The target was a bacterial carboxy-S-adenosyl-L-methionine synthase, an enzyme that makes a metabolite used in tRNA modification. The site lay along neighbouring β-strands and the loops and helical turns around them, a surface that mixed hydrophobic, polar and charged side chains.

Target sequence: MKKDTLFATRKEPVPAFDFNESVASVFSDMLERSVPMYRESITRQAELALDFYRSKTLIYDLGCSHGNFGMLAGKRFGDRPFSMVGVDSSPPMIEKYKQRLEQESFRDNIVLVCDRVENLCLGNASVVVVNLTLQFLSLDRRDTLISDIYTALVPGGILLLTEKVLAWDSSIAAVHLDYYSRFKRENGYSELEISQKREALENVLVPETLEVHQQRLARAGFDRMDVWLKWFNFASMIAVKPERPGK

The binder was a 124-residue nanobody that began as: QVQLVESGGGLVQAGGSLRLSCAASRRLSSFFAVAWFRQAPGKEREFVAKIIWLIGDTTYGDSVKGRFTISRDKGKNTVYLQMDSLKPEDTAVYYCAAIKAIRKTNRPEDFDYWGQGTQVTVSS

A model of the two together, with the target as the first chain:
């Protein structure tokens, strides 16, 4: 796994963050050292996907990047049949994912689509995964995407959503930022790396409060939802589409 | 770099049957869907049928529904078009096409890769 040192040297100016080839080459390390409880979150998501998946439906991994969720889920399915579509707008991320799949027995269970998630006509899904992706969409497009996901899900299907979240109170938000910086230092990032990456993500990554996310899910029609993993400014959520009457 | 190759075209009597095959130079699991289009002389390309590779869901154009069947064989990496009850108006060049995108419409512009086509001629 190639170590992330993208921000190790001083940059003037600090460019806006871009999911380019340089990022793709270090992305596994970046996630492991920048996303708290990352492995726990995707491990449980793979298990939830297995539990809720229905035959002859799709799993959508929207914003799949180089495929950490799909690789883990494919291994967890083992010999069980499944069908997954991974979507990411970054060509280098999709190329990395293709390379990872070449050696796997489940490579033909996963189709990769290089496109923006806003452009998709989703359908016939029992599981949709959105990890650290909604935060990069403009605010006005987030409602539409969540509504499209709801429509695409079969009754009883699930959305698994992980996002960076804002605390409602500004003083608590400051505590969250401080503890997030401590986490990155503990994982070996320098103060320069931490500050430069924060600057690069300014205006590109726009987080929302947990309440806003929950309200968006409710407006789309999800009738059961839960935050099952919370770490200061990160949350992993499940939302369930109602079953058909008289199922 | 992706090559789609159609086969199975030819001359057939009205009321007869024909089966087209589409083979690809790489795994068809690289695409979301595979489709057949056709083009009669002096006309625009017309959507015939589409299959979603992973789950096998199919869609048909109105003019062929009930007579044509699209199918796939994952083991042979091949898509088929079974054409039954053929009519002279089915005479056309038939094209295999593949799409990576997930689109609602079935316009020729939505498809990324195309075969060279195979002629089907239905005599009266």
């Amino acid at each position: 796994m190639k170590k992330d040192t993208l921000f190790a040297t001083r940059k003037e100016p600090v460019p806006a963050f871009d999911f380019n080839e340089s990022v793709a080459s270090v992305f596994s390390d970046m996630l492991e050292r920048s996303v708290p409880m990352y492995r726990e979150s995707i491990t449980r998501q793979a298990e939830l996907a297995l539990d809720f998946y229905r035959s002859k439906t799709l799993i959508y991994d929207l914003g799949c990047s180089h495929g950490n969720f799909g690789m883990l889920a494919g291994k967890r399915f083992g010999d069980r049949p499944f069908s997954m579509v991974g979507v990411d707008s970054s060509p280098p991320m999709i190329e990395k994912y293709k390379q990872r799949l070449e050696q796997e027995s489940f490579r033909d269970n996963i189709v990769l689509v290089c496109d923006r998630v806003e452009n998709l006509c989703l359908g016939n899904a029992s599981v949709v995964v959105v990890n650290l992706t909604l935060q990069f969409l403009s605010l006005d497009r987030r409602d539409t995407l969540i509504s499209d996901i709801y429509t695409a899900l079969v009754p009883g299907g699930i959305l698994l959503l992980t996002e960076k979240v804002l605390a409602w109170d500004s003083s608590i938000a400051a505590v969250h930022l401080d503890y997030y910086s401590r986490f990155k230092r503990e994982n070996g990032y320098s103060e320069l790396e931490i500050s430069q990456k924060r600057e690069a993500l300014e205006n590109v990554l726009v987080p929302e409060t947990l309440e806003v996310h929950q309200q968006r899910l409710a407006r789309a029609g999800f009738d059961r939802m839960d935050v099952w993993l919370k770490w200061f400014n990160f949350a992993s959520m499940i939302a369930v589409k109602p079953e058909r009457p008289g199922k | 770099q992706v090559q789609l190759v159609e086969s199975g075209g030819g001359l057939v009597q009205a009321g007869g049957s024909l089966r087209l095959s589409c083979a690809a130079s790489r795994r068809l699991s690289s695409f979301f869907a595979v489709a057949w289009f056709r083009q009669a002389p002096g006309k625009e390309r017309e959507f015939v049928a589409k299959i979603i590779w992973l789950i096998g869901d199919t869609t048909y154009g109105d003019s062929v529904k009930g007579r044509f069947t699209i199918s796939r064989d994952k083991g042979k990496n091949t898509v088929y078009l079974q054409m039954d009850s053929l009519k002279p108006e089915d005479t056309a060049v038939y094209y295999c096409a593949a799409i990576k995108a997930i689109r609602k419409t079935n316009r020729p512009e939505d498809f990324d890769y195309w075969g060279q086509g195979t002629q089907v001629t239905v005599s009266s």

Every structure here was modelled, and computation rather than experiment decided whether a change strengthened, weakened or preserved binding. Residues are numbered sequentially along each chain, not by an antibody scheme. Each variant was made from the current lead, initially the starting nanobody, and compared with it.

## Variant 1

Against the target, phenylalanine 32 to histidine, leucine 54 to threonine and arginine 103 to tyrosine made for a much worse predicted binder, and the starting design remained the lead.

In that design, Phe32 of CDR1 rested against target Val85, Leu54 of CDR2 lay among target Leu58, Ser83, Asn109 and Val111, and Arg103 of CDR3 formed a salt bridge with target Asp115. The variant could not be placed reliably on the target. Making two hydrophobic contacts more polar while removing a charge pair probably cost too much, though the individual shares were unknown.

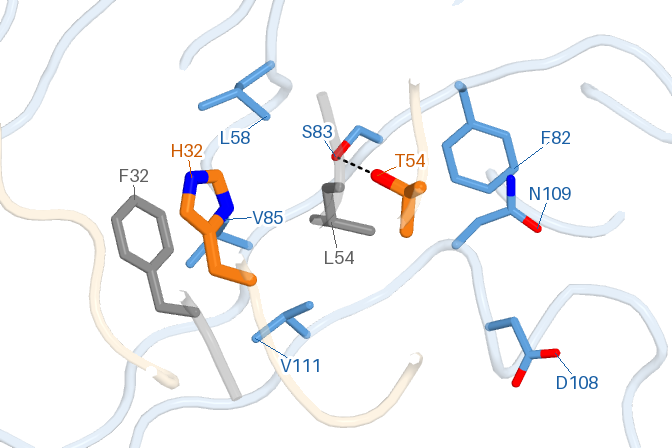
Leucine 54 to threonine and phenylalanine 32 to histidine are shown near target Leu58, Ser83, Val85 and Val111, with old side chains gray, new ones orange and target residues blue. Here and below, any dashes link polar atoms that lie close in one sampled model; only those that persist from model to model count as bonds in the text.

## Variant 2

For serine 30 to aspartate, isoleucine 55 to valine and asparagine 106 to aspartate, the takeaway was that predicted binding improved. This variant became the lead.

Ile55 in CDR2 had touched target Lys56 and Leu58, and the shorter valine met Thr57 as well, perhaps by sitting more closely against that loop. Ser30 had grazed target Leu112, but neither new aspartate had a lasting partner, and binder Ile102 lost side-chain contact with target Cys121. Valine offered the most visible explanation, but was not tested alone.

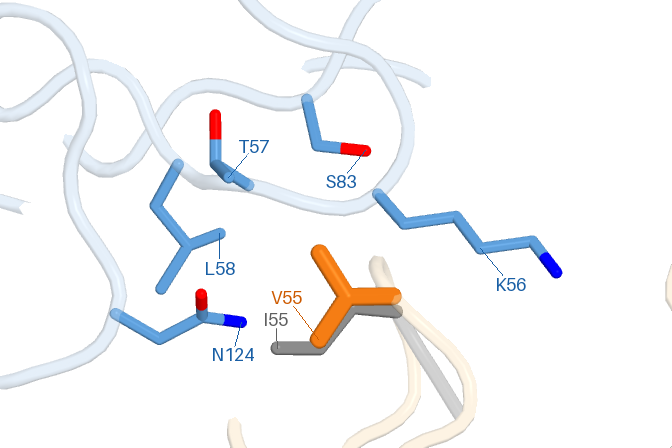
Isoleucine 55 to valine is shown with target Lys56, Thr57 and Leu58.

## Variant 3

The variant carrying aspartate 30 to methionine, phenylalanine 32 to leucine and valine 55 to tryptophan was predicted to bind far less avidly than the current lead, and was dropped.

No dependable binding geometry emerged. Tryptophan may have been too bulky for valine's place beside target Lys56, Thr57 and Leu58, while leucine offered target Val85 less surface than the phenyl ring had. Asp30 had no regular contact to lose.

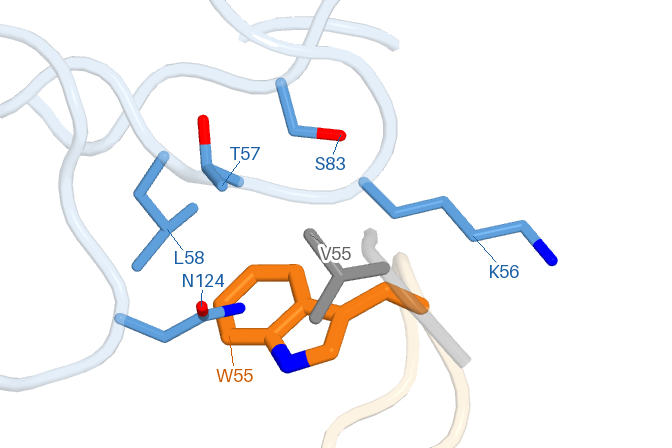
Valine 55 to tryptophan is shown beside target Lys56, Thr57 and Leu58.

## Variant 4

Aspartate 30 to glutamate with alanine 101 to proline seemed, in the prediction, to hurt binding badly. The lead did not change.

Asp30 had made no persistent contact and Ala101 only brushed target Val113, yet the variant's placement became uncertain. Proline restricts the backbone and may have distorted CDR3 just before Ile102, which hydrogen bonded to the backbone of target Cys121. An effect of the glutamate could not be excluded.

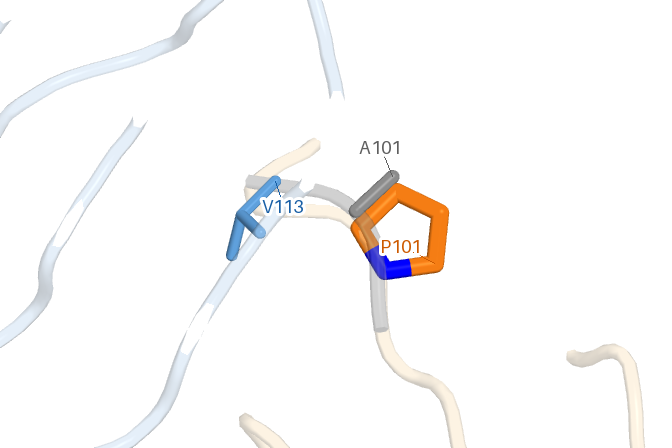
Alanine 101 to proline is shown next to target Val113.

## Variant 5

With valine 55 to tyrosine, aspartate 57 to isoleucine and arginine 103 to asparagine, predicted binding weakened sharply, and the variant was set aside.

The model gave no trustworthy complex. Isoleucine could not replace the hydrogen bond from Asp57 of CDR2 to target Asn124, and neutral asparagine could not form Arg103's salt bridge with target Asp115. Tyrosine also brought a large ring to the loop contact at position 55, so all three mutations were plausible causes.

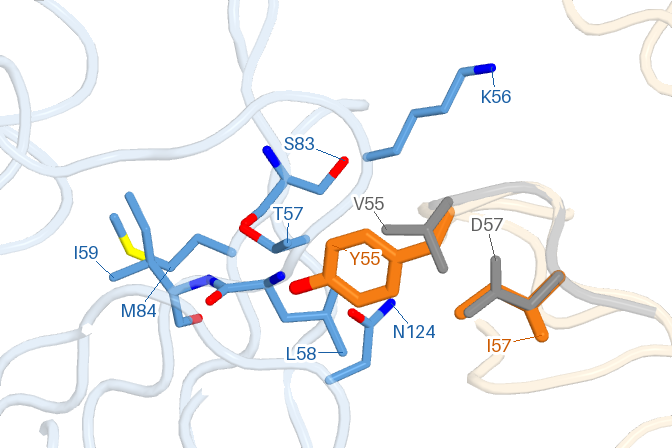
Valine 55 to tyrosine and aspartate 57 to isoleucine are shown near target Lys56, Thr57, Leu58 and Asn124, with the variant overlaid on the earlier design's pose.

## Variant 6

Arginine 26 to lysine, serine 29 to glycine and phenylalanine 32 to tyrosine, all in CDR1, made for a far worse modelled binder. None was kept.

Ser29 had nestled against target Asp108 and hydrogen bonded to it, whereas glycine, lacking a hydroxyl, merely skimmed target Val111. That loss was the clearest suspect, since Tyr32 still met target Val85 and Lys26 avoided Arg26's proximity to the like-charged target Lys98. Elsewhere, Ile102 regained target Cys121 and Val55 lost target Thr57.

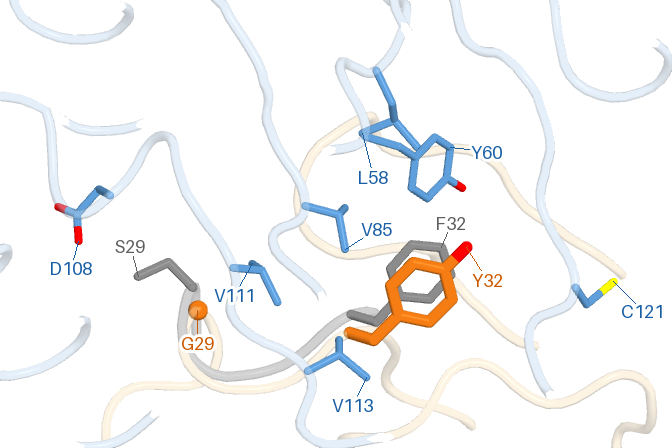
Phenylalanine 32 to tyrosine and serine 29 to glycine are shown with target Val85, Asp108 and Val111.

## Variant 7

The computed verdict on alanine 33 to serine with valine 55 to isoleucine was that binding deteriorated, so the lead stood.

Position 33 in CDR1 did not engage the target in either form. Isoleucine kept target Leu58 but lost Lys56 and Thr57, suggesting that an extra carbon did not improve the fit. The serine could also have acted indirectly.

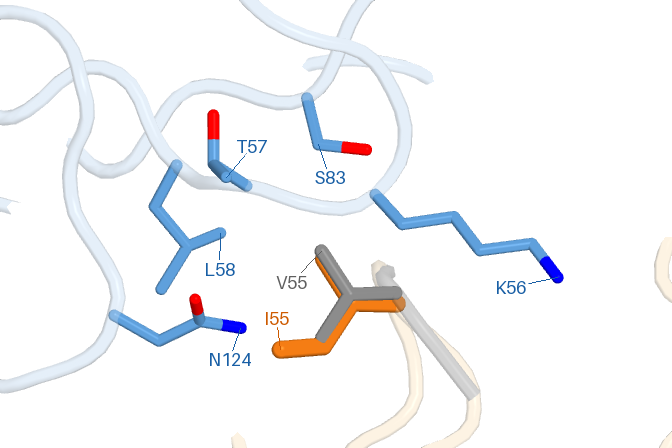
Valine 55 to isoleucine is shown against target Lys56, Thr57 and Leu58.

## Variant 8

Combining valine 55 to isoleucine with isoleucine 99 to alanine gave a variant expected to bind much less avidly than the current lead. It was discarded.

Ile55 again retained only target Leu58. Position 99 in CDR3 had no stable partner before or after, but the backbone hydrogen bond between binder Ile102 and target Cys121 disappeared. A shift in CDR3 may therefore have compounded the poorer CDR2 contact.

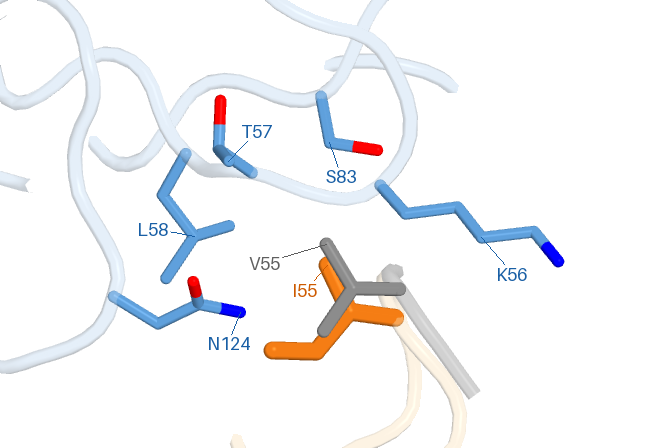
Valine 55 to isoleucine is shown near target Lys56, Thr57, Leu58 and Asn124.

## Variant 9

Isoleucine 52 to valine, alanine 101 to glycine and glutamate 109 to serine together appeared to help binding in the model, and all three were carried forward.

The contacts at these positions did not explain the gain. Positions 52 in CDR2 and 109 in CDR3 stayed clear of the target, and Gly101 brushed target Val113 as alanine had. Smaller side chains may have let the loops settle more comfortably.

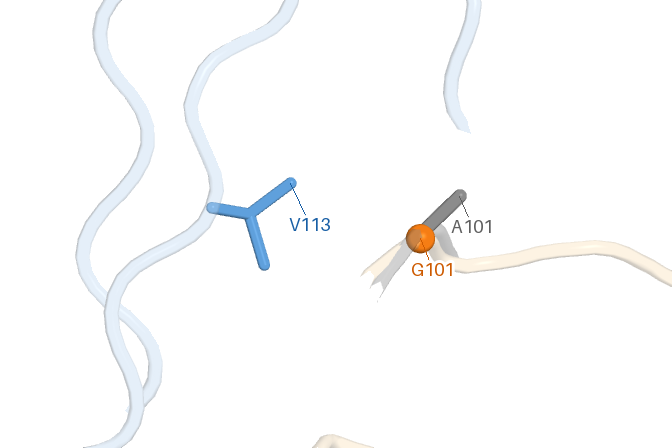
Alanine 101 to glycine is shown beside target Val113.

## Variant 10

With alanine 33 to serine, valine 55 to isoleucine and glycine 101 to alanine, computed binding weakened, and variant 9 stayed the lead.

This time Ile55 held target Lys56, Thr57 and Leu58 and also reached Asn124. Ala101 lightly touched target Asp115 as well as Val113, while Ser33 remained uninvolved. Broader contact thus did not mean a better prediction, and lost contacts could not be a general explanation for the isoleucine variants.

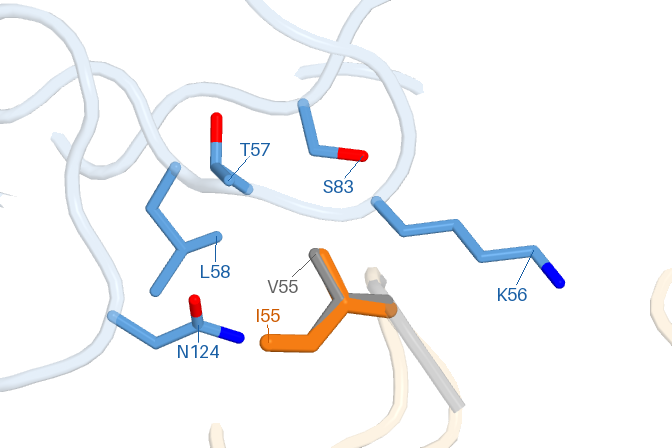
Valine 55 to isoleucine is shown among target Lys56, Thr57, Leu58 and Asn124.

## Variant 11

Against the target, valine 55 to threonine plus threonine 105 to arginine made for a worse predicted binder and was not retained.

Threonine has nearly valine's shape but swaps a methyl for a hydroxyl. It kept target Leu58 and gave up Lys56 and Thr57, hinting that nonpolar character mattered here as well as size. Arg105 in CDR3, like the threonine before it, found no consistent partner.

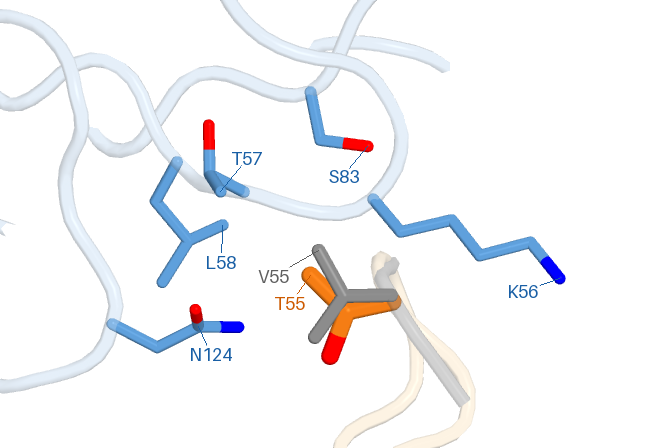
Valine 55 to threonine is shown with target Lys56, Thr57 and Leu58.

## Variant 12

For arginine 27 to threonine with isoleucine 102 to valine, the model's takeaway was that binding deteriorated. The lead was unchanged.

Arg27 in CDR1 had formed salt bridges with target Glu102 and Asp108 while lying against the like-charged target Arg107; threonine only grazed Asp108. Binder Val102 preserved the backbone hydrogen bond to target Cys121 but lost isoleucine's side-chain contacts with Val113, Leu120 and Cys121. Either shortening could have accounted for the decline.

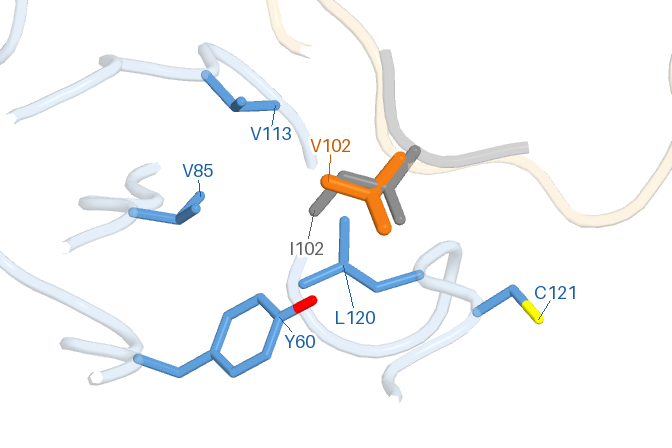
Isoleucine 102 to valine is shown near target Val113, Leu120 and Cys121.

## Variant 13

The variant with arginine 27 to isoleucine and phenylalanine 31 to isoleucine was predicted to bind far less avidly than the current lead, and went no further.

Its position on the target could not be established. Isoleucine had no charge to offer target Glu102 and Asp108, Arg27's acidic partners. Phe31 had only glanced off target Val111, though its ring might have helped to shape CDR1.

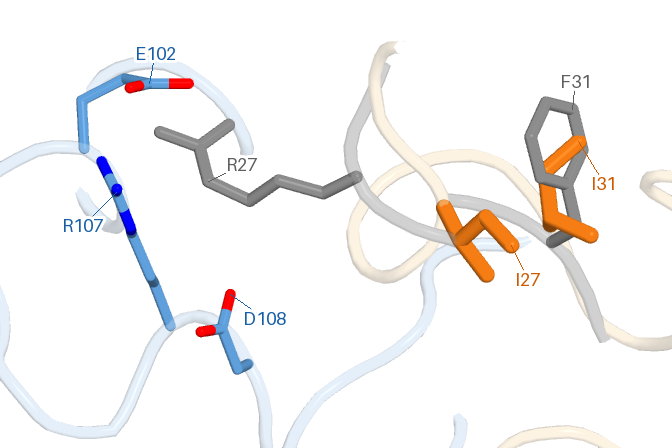
Arginine 27 to isoleucine and phenylalanine 31 to isoleucine are shown with target Glu102, Arg107 and Asp108.

## Variant 14

Serine 29 to glycine with valine 55 to leucine seemed to hurt modelled binding severely, leaving the lead in place.

Gly29 again forfeited the hydrogen bond to target Asp108 and made only slight contact with Val111. Leu55 maintained valine's contacts, but Asp57 lost its hydrogen bond to target Asn124 and Lys104 of CDR3 came away from target Cys121. A new contact between binder Ile102 and target Val85 evidently did not compensate.

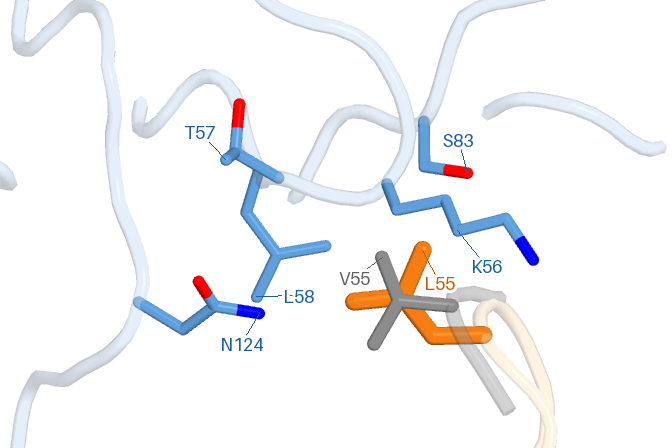
Valine 55 to leucine is shown beside target Lys56, Thr57, Leu58 and Asn124.

## Variant 15

With isoleucine 99 to glycine and lysine 100 to glycine, predicted binding improved, and this variant took over as the lead.

Ile99 had not engaged the target, and Lys100 had sat near the like-charged target Lys98. Neither glycine made a lasting contact, but binder Lys104 gained contact with target Leu120 and a salt bridge with target Asp148. Relief of repulsion, a more flexible CDR3, or both may have been responsible.

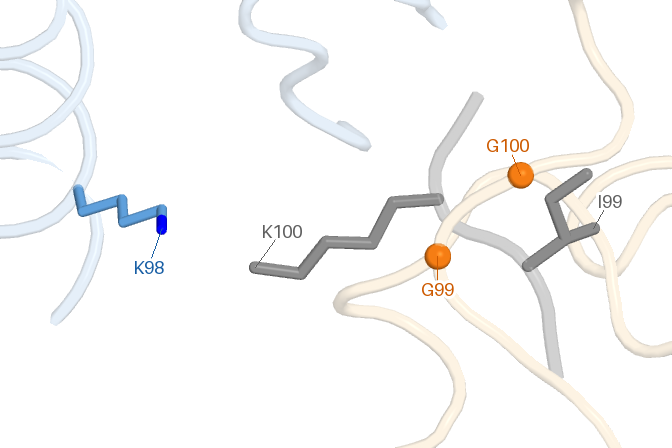
Lysine 100 to glycine and isoleucine 99 to glycine are shown with target Lys98.

## Variant 16

Arginine 27 to tyrosine, phenylalanine 31 to methionine and aspartate 57 to lysine made for a much worse computed binder. They were not adopted.

No credible arrangement of the complex was found. Tyrosine could not supply Arg27's salt bridge to target Asp108, and lysine reversed the charge of the residue that had hydrogen bonded to target Asn124. Methionine also replaced the ring lying lightly against target Val111, so the cause could not be narrowed down.

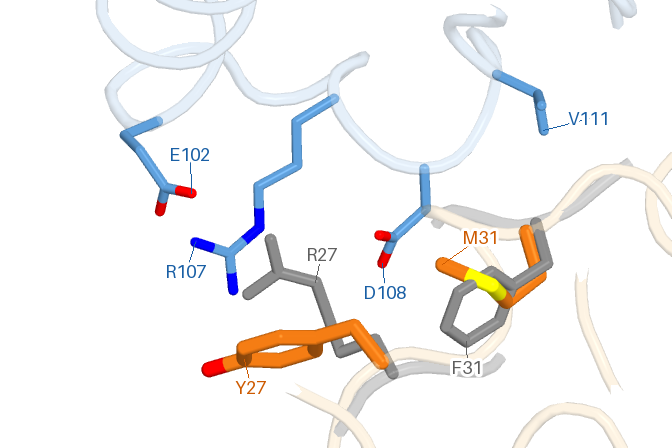
Arginine 27 to tyrosine and phenylalanine 31 to methionine are shown near target Glu102, Arg107, Asp108 and Val111, with the variant superimposed on the earlier design's pose.

## Variant 17

For valine 55 to isoleucine with glycine 99 to serine, the takeaway was that predicted binding deteriorated, and the lead was kept.

Ile55 touched target Leu58 and Asn124 but let go of Lys56 and Thr57. Ser99 made no regular contact, yet Lys104 lost both target Leu120 and its salt bridge to Asp148. This was consistent with glycine at 99 helping CDR3 to position Lys104, although the mutations were not separated.

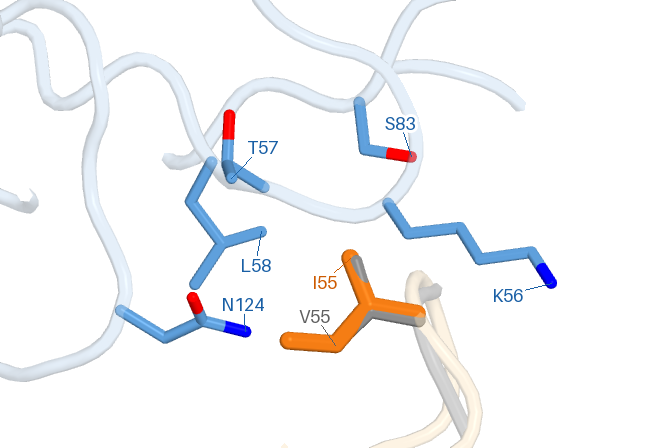
Valine 55 to isoleucine is shown next to target Lys56, Thr57, Leu58 and Asn124.

## The final design

Variant 15 was the best overall, with a confidently modelled interface and far better predicted binding than the start. It carried Asp30, Val55 and Asp106 from variant 2, Val52, Gly101 and Ser109 from variant 9, and its own Gly99 and Gly100.

Final sequence: QVQLVESGGGLVQAGGSLRLSCAASRRLSDFFAVAWFRQAPGKEREFVAKIVWLVGDTTYGDSVKGRFTISRDKGKNTVYLQMDSLKPEDTAVYYCAAGGGIRKTDRPSDFDYWGQGTQVTVSS

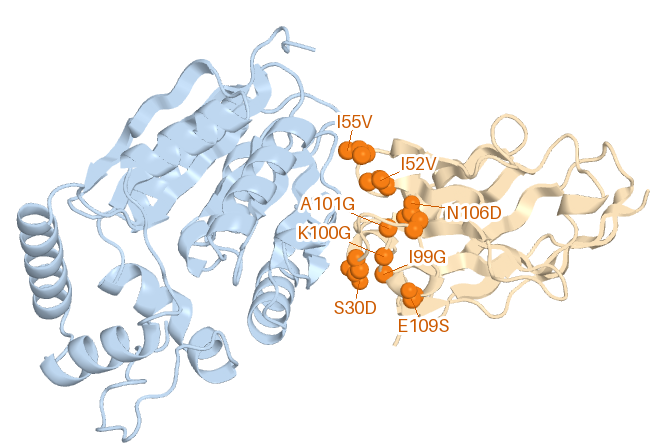
The whole final complex is shown with the target pale blue, the binder pale orange and the side chains that differ from the start as orange spheres.

## What the target wanted

The predictions favored a hydrophobic centre with polar partners around it, though mutations always came in groups and single-position preferences remained inferences. The centre comprised binder Phe32 on target Val85, Leu54 by target Leu58 and Val111, and Ile102 on target Val113 and Leu120, with its backbone hydrogen bonded to Cys121. Position 55 was best served by small, nonpolar valine against target Lys56, Thr57 and Leu58; every variant that replaced it with something larger or more polar fared worse.

Around that centre, the models favored a positive Arg27 and the hydroxyl of Ser29 for target Asp108, Asp57 for target Asn124, and Arg103 for target Asp115. Binder Lys104 paired with target Asp148, lay along Leu120 and Cys121, and hydrogen bonded to the backbone of Glu118. Glycines at binder positions 99 to 101 accompanied the best predictions, possibly by letting CDR3 settle into place.

The changes to avoid, on these predictions, were removing those charged and hydrogen-bonding groups, shrinking the hydrophobic contacts at 32, 54 and 102 or making them more polar, adding bulk at 55, and putting proline at 101.